# Designing a minibinder for a bacterial flavodoxin-like protein

The target is a bacterial flavodoxin-like domain-containing protein.

Target sequence: MEKKFLVVFYSRTGTTKKIAEEISHLLQCDIEEIIDNKDRSGIKGFMTGGRDAMARNLTEIKEIIKNPGDYDIVVIGTPVWAANMTPAIRTYISNNKEKVKQVAFFCTTGGTGIDKTFLEMEVLCGKQPIATFSATARQVKTNKYDLREFIEKLK

Starting binder: DEELSEEEDERLERIMYKAMRLARAGKNADALRLLEEMEKNAESEPERETVREMKRMFKTGIFYDYSD

Nothing here has been tested at the bench: all structures and effects on binding are a model's predictions.

1. What does E13D + Y17F + E53R do to the starting binder, our first template? Result: predicted affinity falls. In helix 1, the shorter D13 loses a salt bridge to target R12, and F17 lacks the hydroxyl that hydrogen-bonded to it. In helix 3, R53 replaces a salt bridge to target R51 with a likely repulsion.

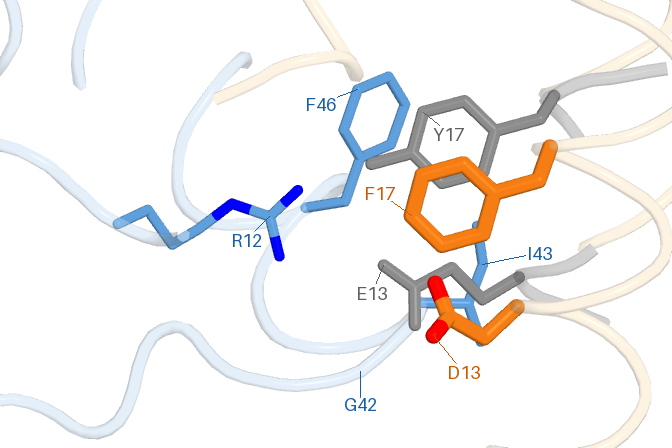
E13D and Y17F near target R12, G42, I43 and F46, with old side chains gray, new ones orange and target residues blue. Dashes in these pictures mark polar contacts in a single prediction; a bond that most other predictions lack is treated as absent in the text.

2. How does R24D + M57R + Y64H fare? Result: the mutant scores below the template. R57 still touches target M47, but brings a positive charge beside target R51, where methionine used to pack. That may outweigh the new backbone hydrogen bond between binder H64 and target G110.

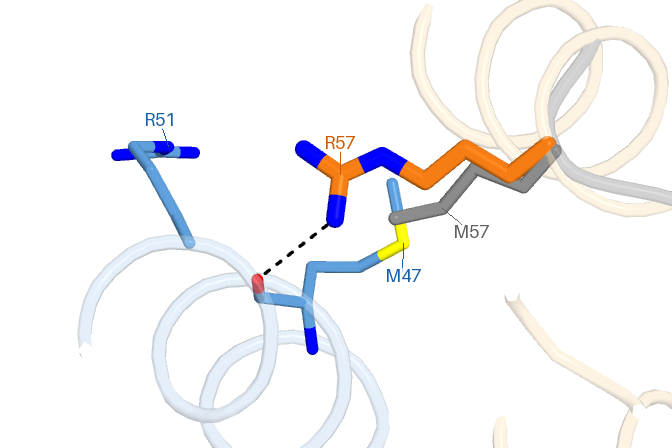
M57R near target M47 and R51, with the old binder overlaid on the new pose.

3. What about D9V + E13N + M54L? Result: the modelled interaction gets weaker. Valine cannot make D9's hydrogen bond to the backbone of target I43, and neutral N13 gives up the salt bridge to target R12. Binder L54 keeps methionine's packing partners, so the helix 1 mutations are the likelier cause.

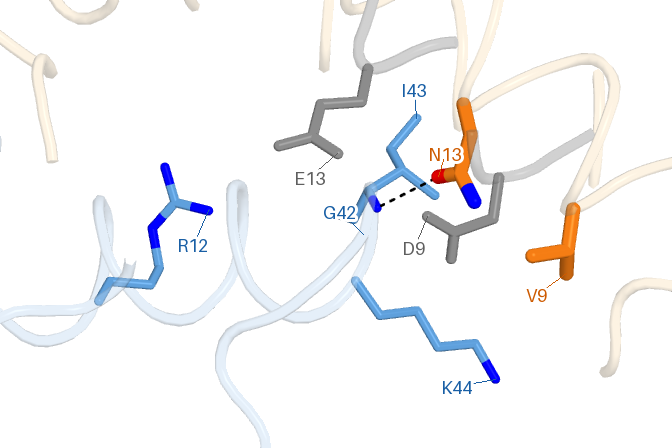
E13N and D9V beside target R12, G42, I43 and K44.

4. Does E13S + D65Y change the picture? Result: predicted affinity holds about level. Serine loses the salt bridge to target R12 and most of the nearby packing, while Y65, in the binder's tail, settles against target G110, G111 and T112. The gain may offset the loss.

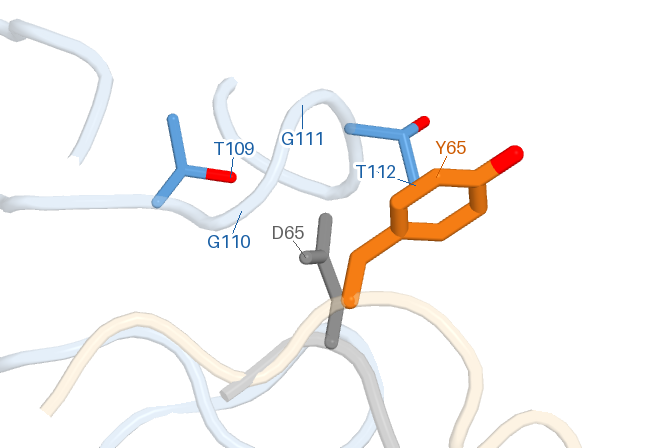
D65Y beside target T109, G110, G111 and T112.

5. What happens with L4R + D68R? Result: the mutant is far less likely to bind, by the model. In the template, L4 rests on target K44, and D68 hydrogen-bonds to hydroxyls and backbone along target S11 to T16. Arginine plausibly suits neither a neighboring lysine nor a site that cradles a carboxylate, but the mutant cannot be placed reliably enough to tell.

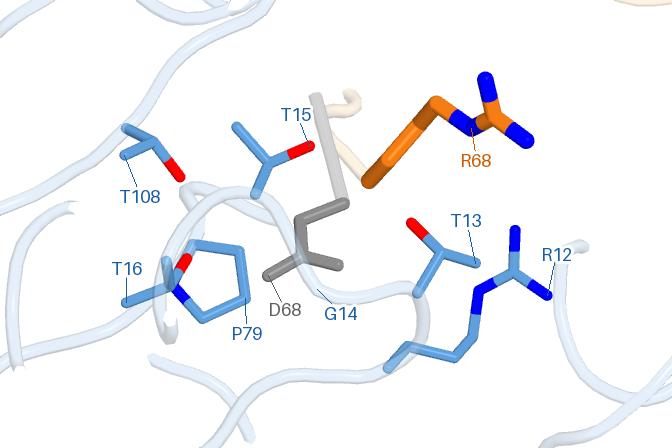
D68R with target R12 to T16, P79 and T108.

6. How does M16Y + D68A compare? Result: it scores about the same as the template. Y16 keeps methionine's contacts with target I43 and F46, while A68 loses the aspartate's hydrogen bonds. The binder shifts, and its Y64 and Y66 find new hydrogen bonds to the target, which may compensate.

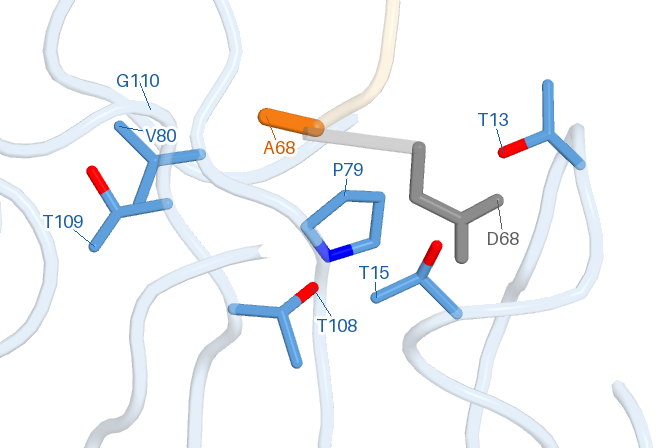
D68A among target T13, T15, P79, V80 and T108 to G110.

7. What comes of R24T + D65L + Y66R? Result: the modelled interaction is essentially unchanged. R66 sits near the like charge of target R12, yet preserves tyrosine's contacts with target F46 and W81. L65 drops the hydrogen bond to target T112, suggesting that this bond is dispensable.

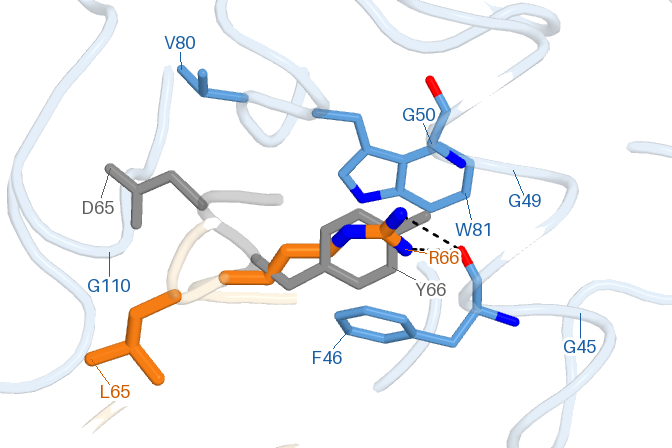
Y66R and D65L with target residues including F46, W81 and G110.

8. And L4Y + E53V? Result: predicted affinity falls sharply. Valine cannot form E53's salt bridge to target R51, and tyrosine adds bulk where L4 met target K44. The model finds no dependable arrangement for this mutant, so the cause stays uncertain.

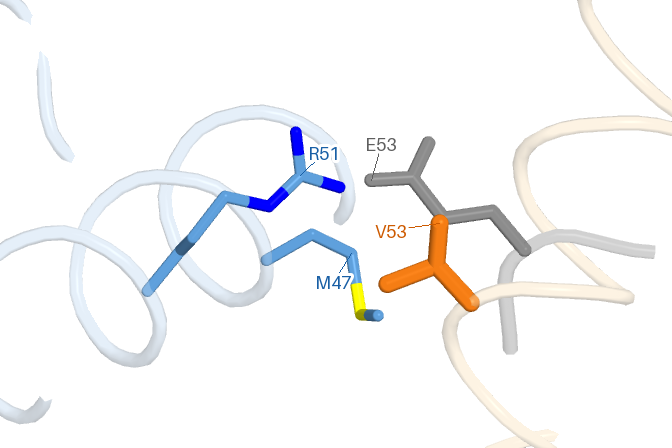
E53V beside target M47 and R51.

9. Where does D9L + Y66V land? Result: it scores below the template. Neither new side chain can hydrogen-bond, whereas D9 and Y66 bonded to the target backbone at I43 and F46, respectively. Losing those anchors is a plausible explanation, though the mutant's placement is too uncertain to confirm it.

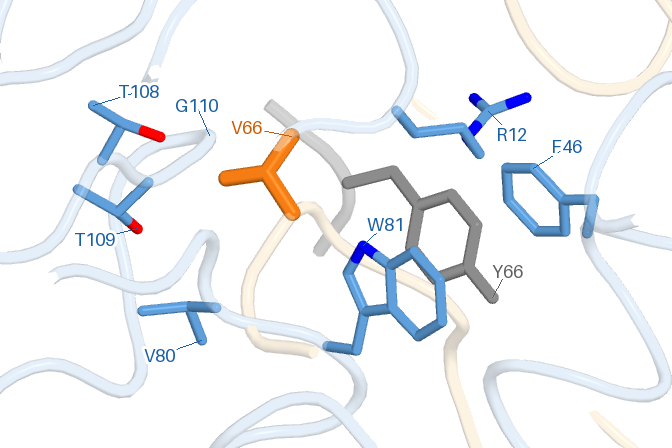
Y66V overlaid on the template's pose, with target residues including R12, F46 and W81.

10. What is the effect of E13M + K40R + D65L? Result: predicted affinity rises, and this mutant becomes the template. M13 gives up the salt bridge to target R12 but keeps target G42 and I43 and reaches F46. Binder R40 makes no lasting contact, and L65 only grazes target G110. Extra hydrophobic packing by M13 is the likeliest reason, although no mutant isolates it.

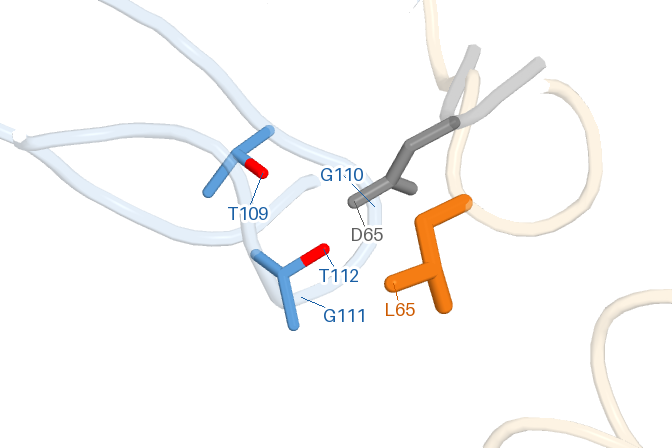
D65L beside target T109, G110, G111 and T112.

11. How does the new template respond to L4I + M54Q? Result: the modelled interaction weakens. Binder M54 lay against target I43 and M47, but glutamine holds only M47, and I4 loses leucine's contact with target K44. A polar amide is probably a poor match for this greasy patch.

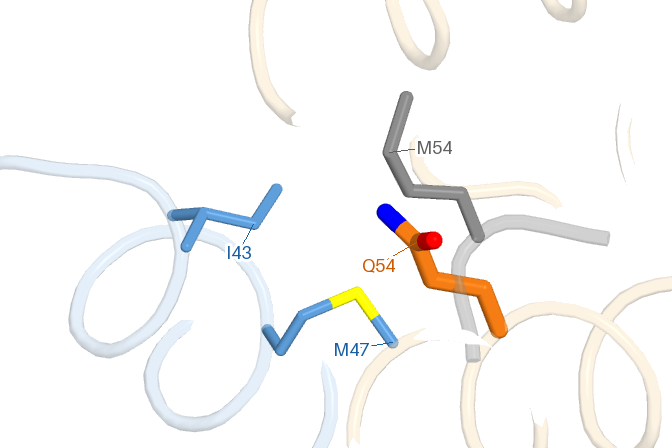
Binder M54Q next to target I43 and M47.

12. What does L12T + I62A + S67A do? Result: the model rates binding as less likely. A62 is too short to reach target M54 as isoleucine did, and T12 offers target I43 a smaller, more polar partner. A67 retains its packing on target T109 and A137, which points toward the other two mutations.

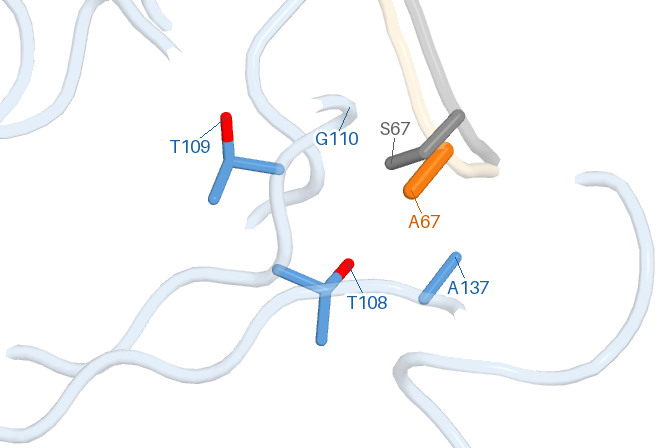
S67A near target T108, T109, G110 and A137.

13. What about M57Y + D68Q? Result: predicted affinity stays about where it was. Y57 spans target F46, M47 and R51, where the template's methionine touches only M47. Meanwhile Q68 loses the aspartate's hydrogen bonds, the binder shifts, and its Y66 leaves target F46 and W81. Opposing effects may be cancelling.

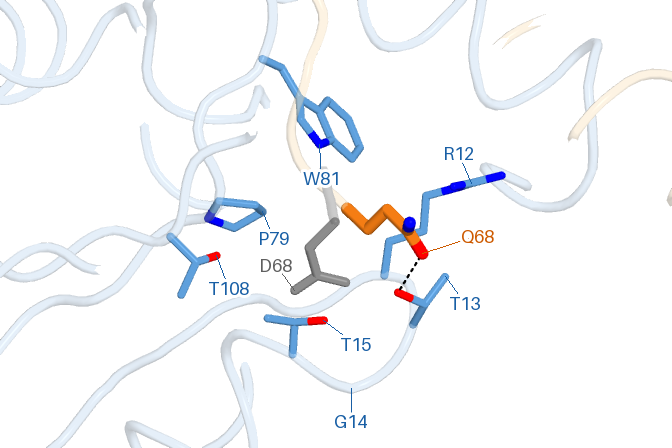
D68Q with target R12 to T15, P79, W81 and T108.

14. How does R24Q + M57Y fare? Result: it scores above the template and replaces it. Y57 again spreads across target F46, M47 and R51, this time with binder D68 in place, and binder I62 gains contact with R51. Q24 loses a hydrogen bond to the backbone of target G110, so the broad aromatic ring seems the better explanation.

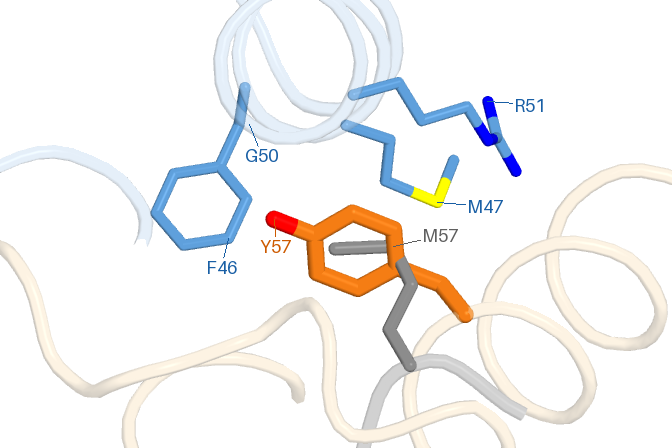
M57Y beside target F46, M47, G50 and R51.

15. What follows from M16W + I62L? Result: the modelled interaction gets much weaker. W16 touches the same target residues as methionine: I43, F46 and M47. However, binder Y57 loses target F46, and L62 keeps target M54 but lets go of G50 and R51. The bulky indole may crowd its neighbors, and leucine's different branching may fit less well.

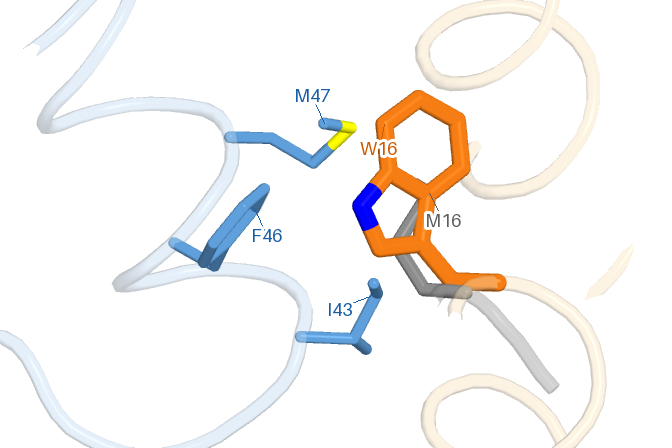
M16W beside target I43, F46 and M47.

16. Where does M13K + Y57E come out? Result: predicted affinity drops. K13 keeps methionine's partners but brings a charge to target I43 and F46. E57 forms a salt bridge with target R51 while losing the ring's contact with F46. Hydrophobic coverage appears to matter more here than an added ion pair.

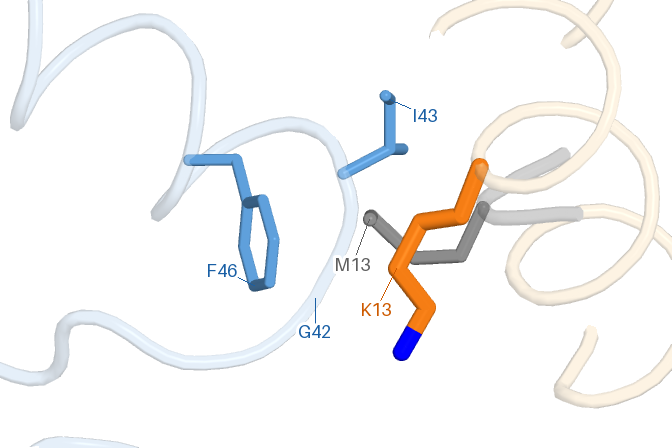
M13K beside target G42, I43 and F46.

17. What does Y17H + M20Q bring? Result: the mutant is more likely to bind, by the model, and becomes the template. H17 trades a hydrogen bond to target R12 for packing on F46, which Q20 touches as methionine did. The tail also rearranges, with binder Y64 taking over Y66's bond to the F46 backbone and packing against target F46 and G50. Enclosing F46 more fully may explain the gain.

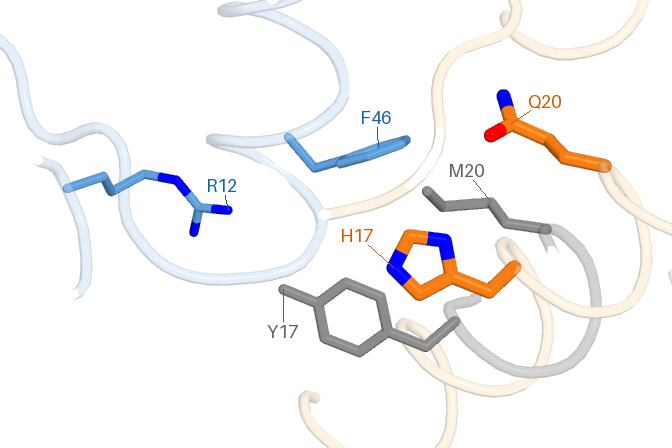
Y17H and M20Q near target R12 and F46.

18. How does M16Y + M54L + R56E compare? Result: it scores far below the template. Y16 loses target M47, L54 loses target I43, and binder Y57 comes away from target F46 and R51. Binder position 56 has no stable contact before or after. Although M16Y was tolerated in mutant 6, the present interface may depend more on flexible methionines.

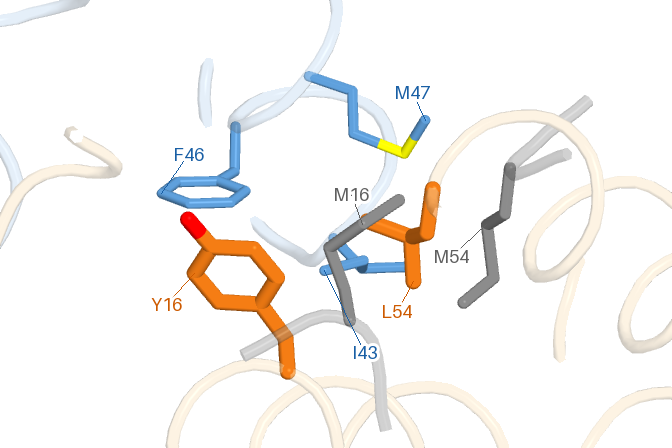
M16Y and M54L beside target I43, F46 and M47.

The best design is mutant 17, which scores far above the starting binder and has a confidently predicted interface. It carries E13M + Y17H + M20Q + R24Q + K40R + M57Y + D65L.

Final binder: DEELSEEEDERLMRIMHKAQRLAQAGKNADALRLLEEMERNAESEPERETVREMKRYFKTGIFYLYSD

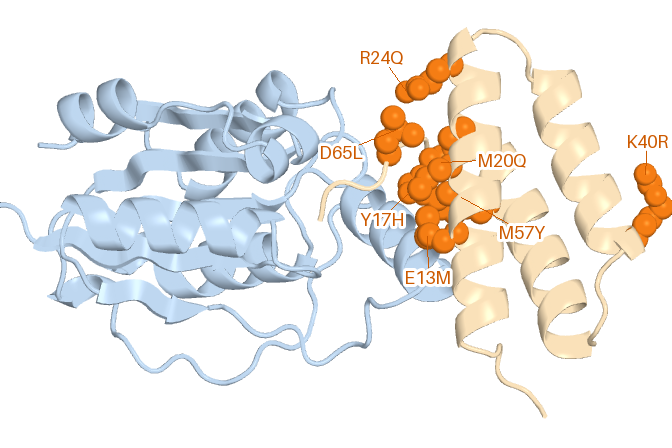
The final complex, with the target pale blue, the binder pale orange and side chains that differ from the start as orange spheres.

The predictions favor a binder that closely covers target I43, F46 and M47. On the binder, that means flexible methionines at 13, 16 and 54, leucine at 12, tyrosine at 57, and H17, Q20 and Y64 gathered around target F46. Binder I62 extends the packing to target G50, R51 and M54. Two binder aspartates supply polar anchors: D9 at the backbone of target I43, and D68 along target S11 to T16. Neutral replacements for D68 are tolerated alongside other mutations, but the pose shifts.

Because mutations came in groups, the warnings are inferences. The predictions disfavor arginine at binder 53 or 57, beside target R51, and at binder 68. They also argue against large rings at binder 16 once Y57 is present, smaller or more polar side chains at 12, 54 and 62, and hydrophobic replacements for D9.